# Shaping a helical minibinder against apx1049

A phenylalanine stands out from a strand of apx1049, a de novo designed apixaban-binding protein, and both helices of a 63-residue minibinder gather around its ring. Every structure and every gain or loss in binding described here comes from computation, with no measurement to confirm it.

Target sequence: SGGSSARIAKAKKLIYKLEKLWNARDNDGILKLFKDDAVFNLNGVPYKGKEAIKKVLESAPKAKYKITKIDIKIVGNEIIVNVDVLATGPSGFTLKVKSTITFDEDMKITSYEVNLEGS

Starting binder: SRREEYEAEERAIRRFMRRLRRELRASEGNPDEAQFFRWALRLARMALRSVQAKLRRLEEEEE

Predicted starting complex, target first:
């Protein structure tokens, strides 16, 4: 109970840290949160390992990211976080994106999924 | 029904893609804005392919 509450609090802190890192375009900071063999998935297309993930982060456009909802679940030794995000481009055009981020027992990201919400 | 849900999703994605294409054209001369819309279109195209695959599987199950 106390351990579960502490892990949930840490996961939430890491999610807001990710928001700040994305907004700062700090790709190295983002990469440090990943395990070496982690998978970044863009709408079903996987990018495996830090080298591939770095290239994906570098290709991301300028945007402002705002978290609007966080849902955290503990599944075995993992924590799965579902996040609703608004990504706003330079002109003010806003996309709705759903992300699912999985943390292992050491609180490193093993899976980071990004899915465009259609309507 | 499941089919109706996927068909509605496909229509919504296609409408969104048309809007994104208009925005991309309007972003001529602004490379940061154009990159944002190209990225959004890439994601939308992936989502479209996913829903189309689901529809094809339903059609195959009916044969």
């Amino acid at each position: 109970s106390g351990g579960s509450s502490a892990r949930i609090a840490k996961a939430k802190k890491l999610i807001y840290k990710l928001e700040k890192l994305w907004n700062a375009r700090d790709n190295d900071g983002i990469l440090k949160l990943f395990k070496d063999d982690a998978v970044f998935n863009l709408n079903g297309v996987p990018y495996k390992g830090k080298e591939a993930i770095k290239k994906v982060l570098e290709s991301a456009p300028k945007a402002k990211y705002k978290i609007t909802k966080i849902d955290i679940k503990i599944v075995g030794n993992e924590i799965i976080v579902n996040v609703d995000v608004l990504a706003t481009g330079p002109s003010g055009f806003t996309l709705k994106v759903k992300s699912t981020i999985t943390f292992d027992e050491d609180m490193k990201i093993t899976s980071y999924e990004v899915n465009l919400e259609g309507s | 029904s499941r089919r109706e849900e996927y068909e509605a999703e496909e229509r919504a994605i296609r409408r969104f893609m048309r809007r994104l294409r208009r925005e991309l054209r309007a972003s001529e001369g602004n490379p940061d804005e154009a990159q944002f819309f190209r990225w959004a279109l890439r994601l939308a195209r992936m989502a479209l392919r996913s829903v189309q695959a689901k529809l094809r599987r339903l059609e195959e199950e009916e044969e």

That phenylalanine is target F93, met by binder F16, R19, L20 and E23 on helix 1 and F36 and F37 on helix 2. Helix 2 also covers target P61, L95, L42 and L116. This starting design is the current lead.

## R19E

Binder R19 lies against target F93. What happens if its charge is reversed?

The mutant is predicted to bind about as well, and the lead stays. Glutamate still touches F93, suggesting that this contact depends on the side chain's carbon stem more than its charge.

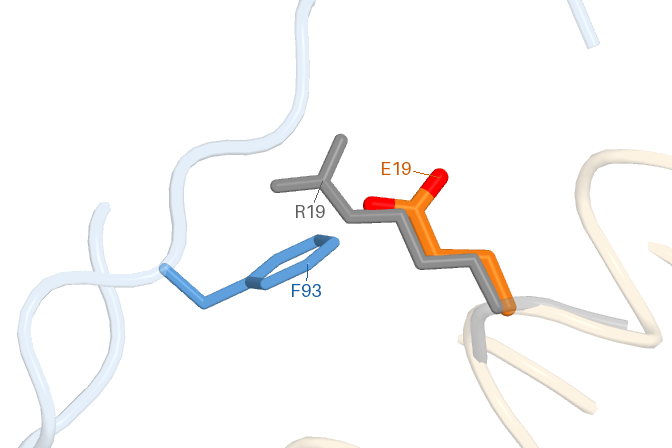
Binder R19E beside target F93, with the old side chain gray, the new one orange and the target's residues blue. Dashes in these pictures mark polar contacts in a single prediction; the text follows the consensus of the predictions, so the two can differ.

## L20I, E33H, F36H and F37M

Binder L20 and F37 touch target F93, E33 hydrogen-bonds to target S91, and F36 nestles among target P61, A63, P90, F93 and L95. How does replacing them together turn out?

Predicted binding is far worse, and no reliable pose emerges. Trading phenylalanines for polar histidine and flexible methionine probably disrupts the hydrophobic core, though no single substitution can be blamed.

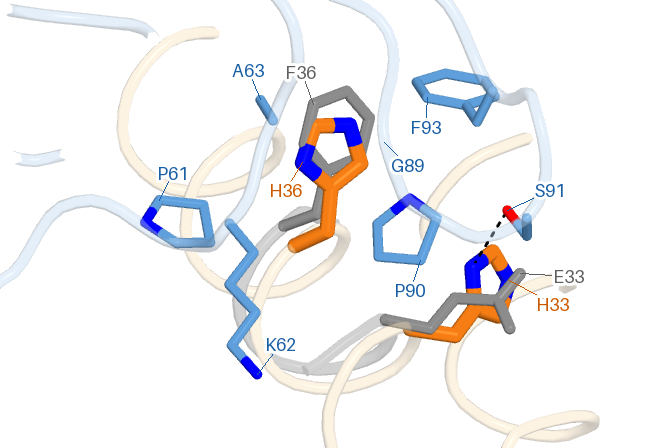
Binder F36H and E33H with target P61, P90, S91 and F93.

## M46F and A47M

On helix 2, M46 rests on target L42, N43 and V45, while A47 only grazes N43. What do larger side chains do here?

This mutant is predicted to bind better and becomes the current lead. F46 keeps methionine's partners, M47 reaches target N43 and L116, and binder W39 shifts from target L95 toward L42, V56 and S59. Filling the space beside alanine plausibly helps, but neither substitution is tested alone.

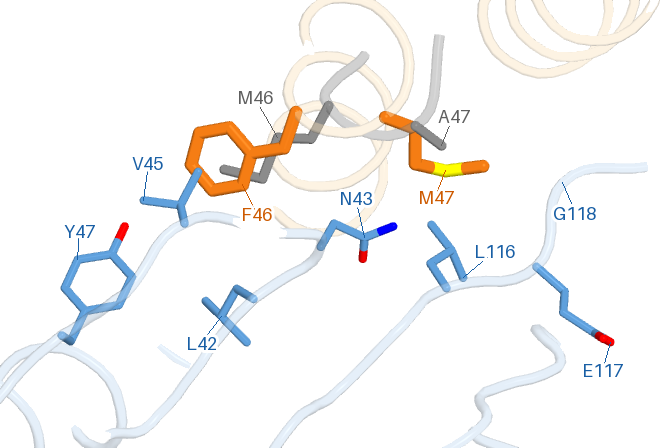
Binder M46F and A47M with target L42, N43, V45 and L116.

## L43Q

Binder L43, on helix 2, leans on target L116. How does a polar glutamine fare in its place?

It is predicted to bind better, so Q43 joins the lead. It touches target L42 and L116 and hydrogen-bonds to target N43, although binder E33 and Q35 lose hydrogen bonds. Glutamine seems to suit this mixed surface, offering its stem to the leucines and its amide to the asparagine.

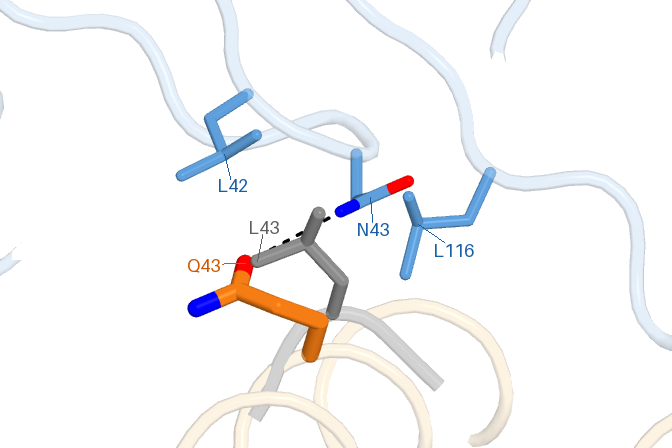
Binder L43Q with target L42, N43 and L116.

## R19E alongside Q43

Besides touching target F93, R19 now hydrogen-bonds to the backbone of target S119. Does charge reversal matter in this setting?

Predicted binding hardly moves, and the lead keeps arginine. E19 retains the F93 contact without the hydrogen bond, which therefore seems to contribute little.

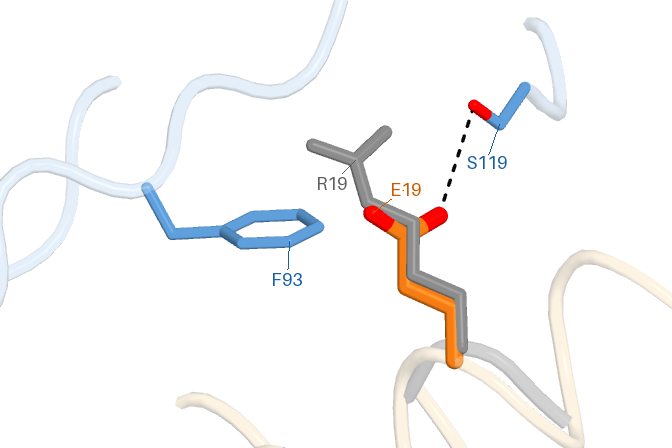
Binder R19E with target F93 and S119.

## F16Y and F46D

Binder F16 contacts target L95 and G118, and F46 covers target V45. What follows from a hydroxyl on the first and an acid in place of the second?

The pair is predicted to bind far worse and is dropped. Both residues keep their partners, so the contacts alone do not explain it. One possible cost is stripping water from polar groups that end up against nonpolar surfaces.

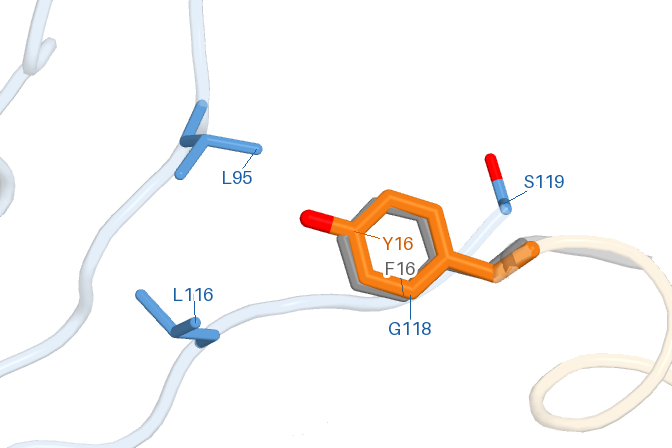
Binder F16Y with target L95, L116, G118 and S119.

## A12G, F16L, F46I and S50R

A12 on helix 1 and S50 on helix 2 have no lasting target contact, while F16 meets target L95 and G118, and F46 meets target V45. What if 12, 16 and 46 shrink while 50 grows?

The result is predicted to bind better and takes over as the current lead. G12 forms a backbone-to-backbone hydrogen bond with target S119, which also bonds to binder R15 and R19. L16 touches target F93 and G118, I46 only brushes the surface, and R50 hydrogen-bonds to the backbone of target G44. Smaller side chains may let the target's C-terminal tail approach helix 1, though the credit belongs to the whole set.

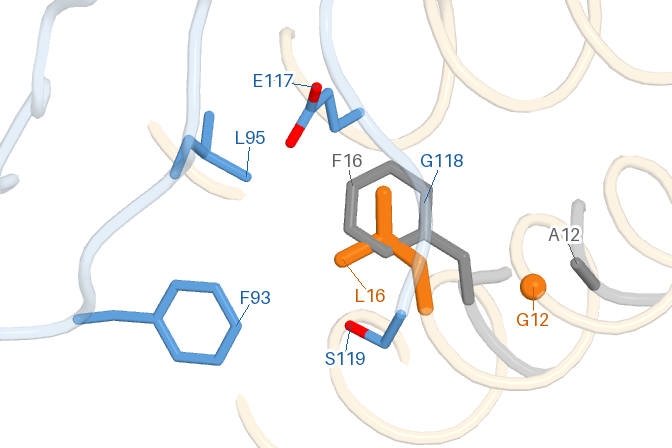
Binder F16L and A12G with target F93, G118 and S119.

## R2L, R19E, E33S and R42F

Binder R2 and R42 make no steady contact, R19 engages target F93 and S119, and E33 rests on target P90 and S91. How much do these side chains matter?

With predicted binding about the same, the lead is unchanged. E19 keeps both partners, while S33 only skims the loop, suggesting that glutamate's contact there is dispensable.

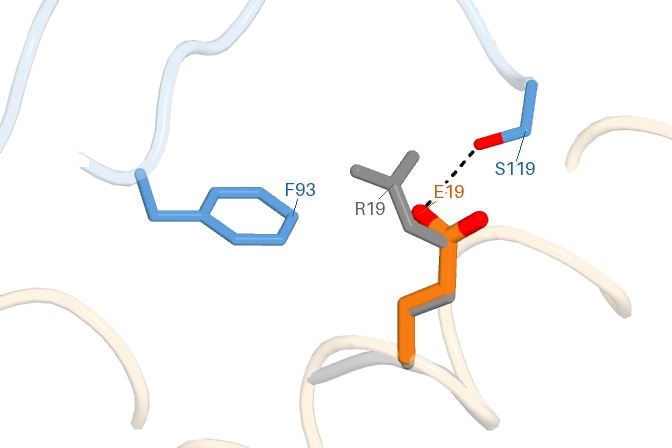
Binder R19E near target F93 and S119.

## L16Y

Binder L16 sits against target F93 and G118. What does a tyrosine ring bring?

This mutant is predicted to bind worse, so leucine stays. Y16 adds a contact with target L95, but binder G12 and R15 lose their hydrogen bonds to target S119. The bulkier side chain probably displaces the tail.

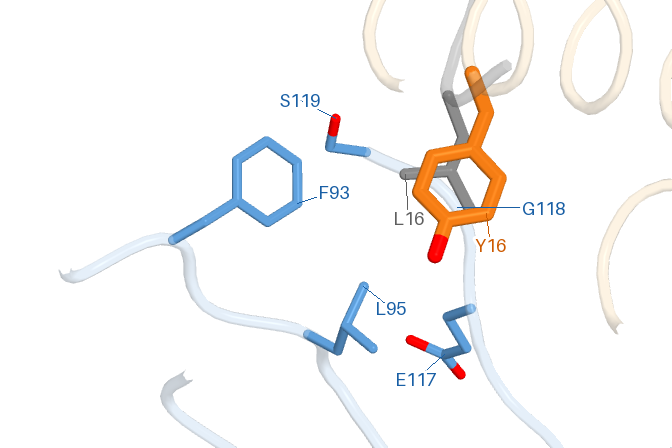
Binder L16Y with target F93, L95, G118 and S119.

## E23Q, E33L, F36A and I46F

Binder E23 touches target F93, E33 lies on target P90 and S91, F36 fills the hollow between target P61 and F93, and I46 grazes target N43 and V45. What comes of redistributing their bulk?

The mutant is predicted to bind far worse. It adopts a different pose, with L33 on target L95 and G118, Q23 and A36 scarcely engaged, and F46 off the target. Removing the F36 ring is the likeliest cause, though it is not isolated.

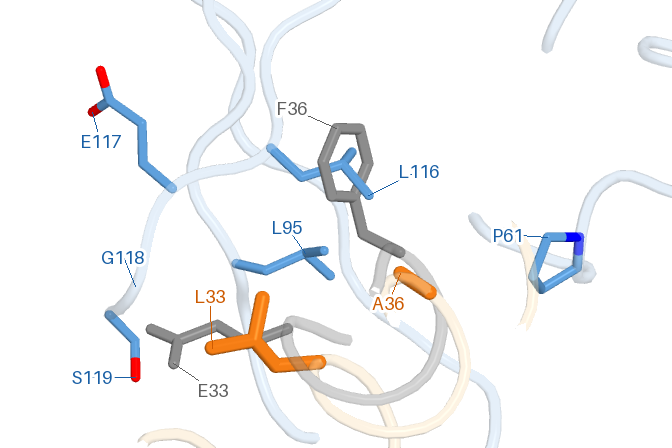
Binder F36A and E33L near target P61, L95, L116 and G118, with the old binder laid onto the new pose.

## I13V, E33Q, I46K and R50L

Binder I13 brushes target G118, E33 meets target P90 and S91, I46 skims target N43 and V45, and R50 bonds to target G44. How does the interface respond to changes around its rim?

Binding is predicted to be far worse. L50 still touches G44 but loses the hydrogen bond, K46 brings a charge near target V45 and Y47, Q33 keeps only S91, and V13 makes no steady contact. Binder F36 also leaves target F93, so several losses may add up.

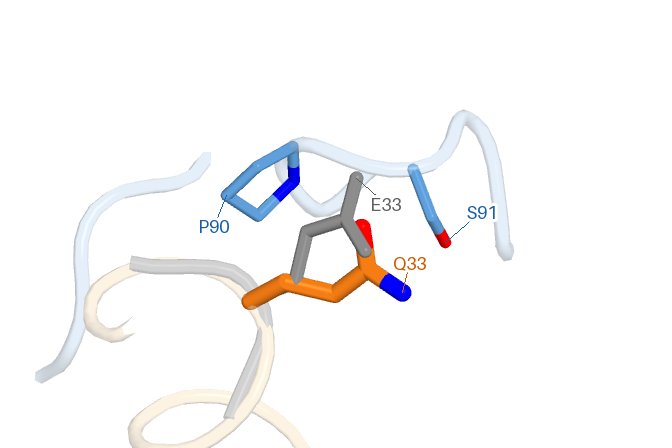
Binder E33Q with target P90 and S91.

## R19E, E28P, R42V and L58V

Binder R19 contacts target F93 and S119, whereas E28 in the binder's loop and R42 and L58 on helix 2 have no stable partner. Does changing them shift the balance?

The prediction is essentially level, and the lead stands. E19 preserves both contacts and the others remain off the target, which probably explains the tolerance.

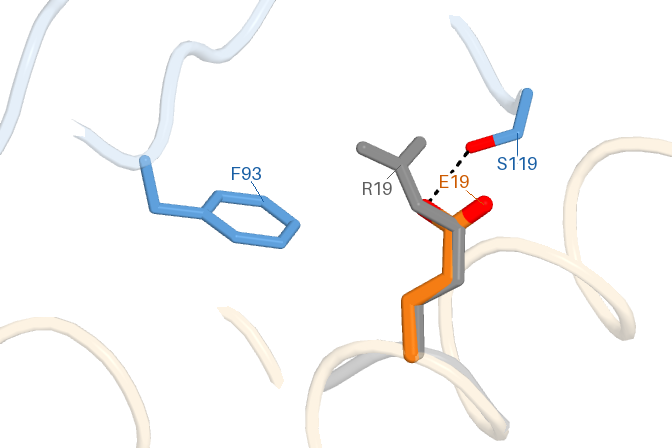
Binder R19E alongside target F93 and S119.

## R15K, L16A, R19Q and R50P

Binder R15 and R19 hydrogen-bond to target S119, L16 touches target F93 and G118, and R50 bonds to target G44. What happens when all are shortened?

This combination is predicted to bind worse. K15, A16 and P50 lose steady contact, Q19 keeps only F93, and binder G12 lets go of S119. Both ends of the interface appear to loosen, and proline may also strain helix 2.

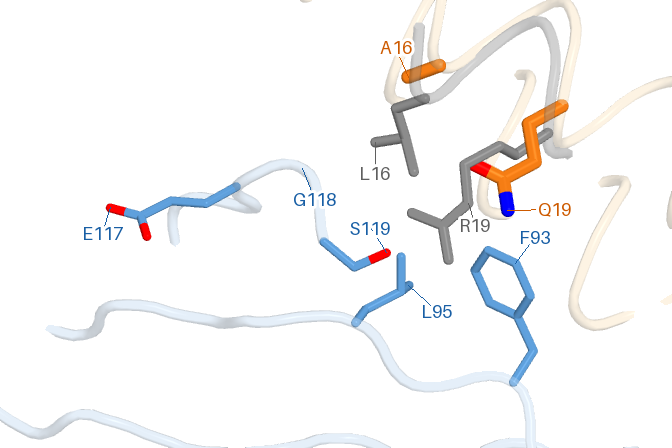
Binder L16A and R19Q with target F93, G118 and S119.

## E23N, D32Y, W39Y and R50Y

Binder E23 touches target F93, D32 forms a salt bridge with target K62, W39 spans target L42, P61 and L116, and R50 bonds to target G44. How do asparagine and tyrosines serve in these roles?

They are predicted to bind far worse, with no dependable pose to inspect. Losing the salt bridge, tryptophan's broad ring or arginine's hydrogen bond could each contribute.

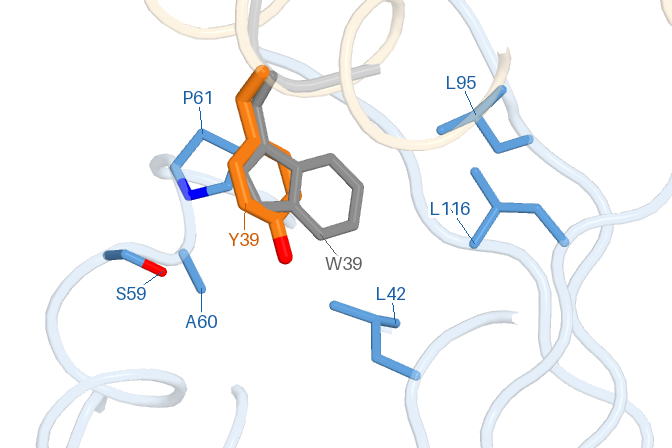
Binder W39Y near target L42, P61 and L116, with the mutant laid onto the earlier design's pose.

## R15G, L16M, R19Y and E33V

Binder R15, L16 and R19 line the target's tail at G118 and S119, with L16 and R19 also on target F93, while E33 meets target P90 and S91. What if all are uncharged?

Far worse binding is predicted. Y19 keeps F93 and V33 keeps the loop, but G15 loses contact, M16 merely grazes target E117, and the hydrogen bonds to S119 vanish. Release of the tail is a likely reason, perhaps compounded by glycine weakening the helix.

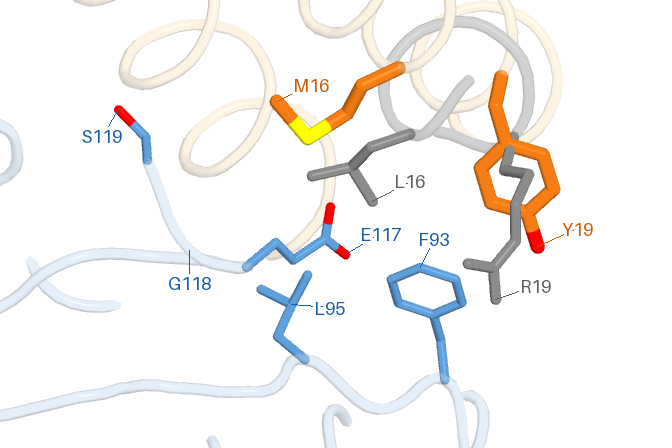
Binder L16M and R19Y with target F93, E117, G118 and S119.

## R19E, N30D, E33A and E59A

Binder R19 meets target F93 and S119, and E33 meets target P90 and S91, while the binder's loop residue N30 and helical E59 make no steady contact. What does rearranging these charges do?

The mutant is predicted to bind much like the lead and is not kept. E19 holds both partners, and A33 makes only glancing contact, again suggesting that position 33 asks for little.

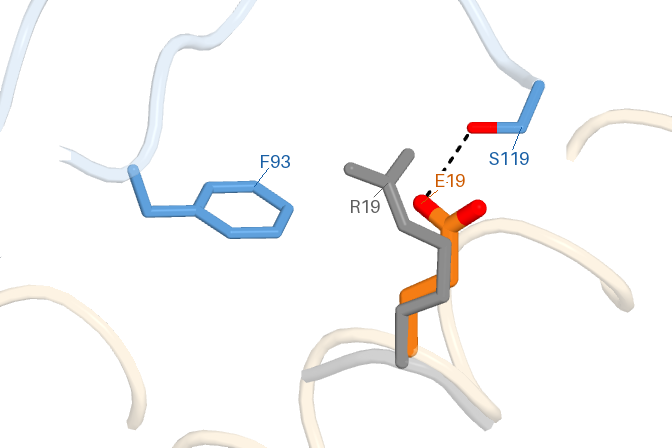
Binder R19E next to target F93 and S119.

## R19E alongside G12 and L16

Binder R19 touches target F93 and hydrogen-bonds to target S119. What does glutamate do on its own in the current lead?

Predicted binding is about unchanged, and arginine remains. E19 makes the same contacts, plausibly because serine can either donate or accept a hydrogen bond.

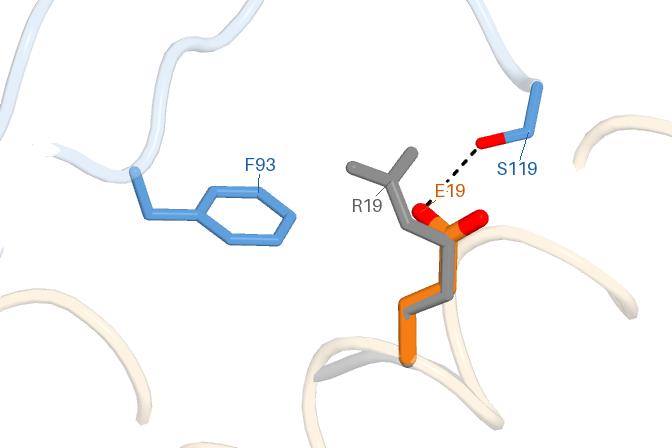
Binder R19E shown with target F93 and S119.

## What this target wants

The best design carries A12G, F16L, L43Q, M46I, A47M and S50R. It is predicted to bind far better than the start, with a confidently modelled interface.

Final binder: SRREEYEAEERGIRRLMRRLRRELRASEGNPDEAQFFRWALRQARIMLRRVQAKLRRLEEEEE

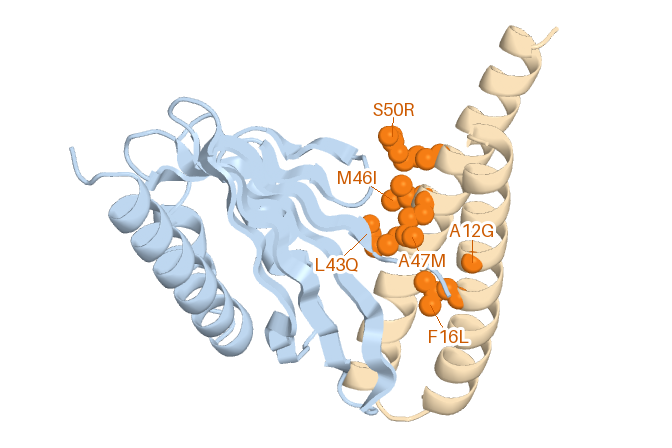
The final complex, with the target pale blue, the binder pale orange and side chains that differ from the start as orange spheres.

The predictions favor an aromatic core on helix 2: F36 between target P61 and F93, F37 against F93, and W39 across target L42, P61 and L116, with binder D32 pairing with target K62 nearby. These positions change only in groups, so their individual importance is inferred. Further along, the favored design offers glutamine at 43 to hydrogen-bond with target N43, methionine at 47 to reach target L116, and arginine at 50 for the backbone of target G44.

On helix 1, the predictions favor holding the target's tail with glycine at 12, arginine at 15, leucine at 16 and either arginine or glutamate at 19. Binder position 33 tolerates small side chains. They disfavor tyrosine at 16, and combinations that replace F36 or W39, put a charge at 46, or give up the hydrogen bonds from G12, R15 and R50.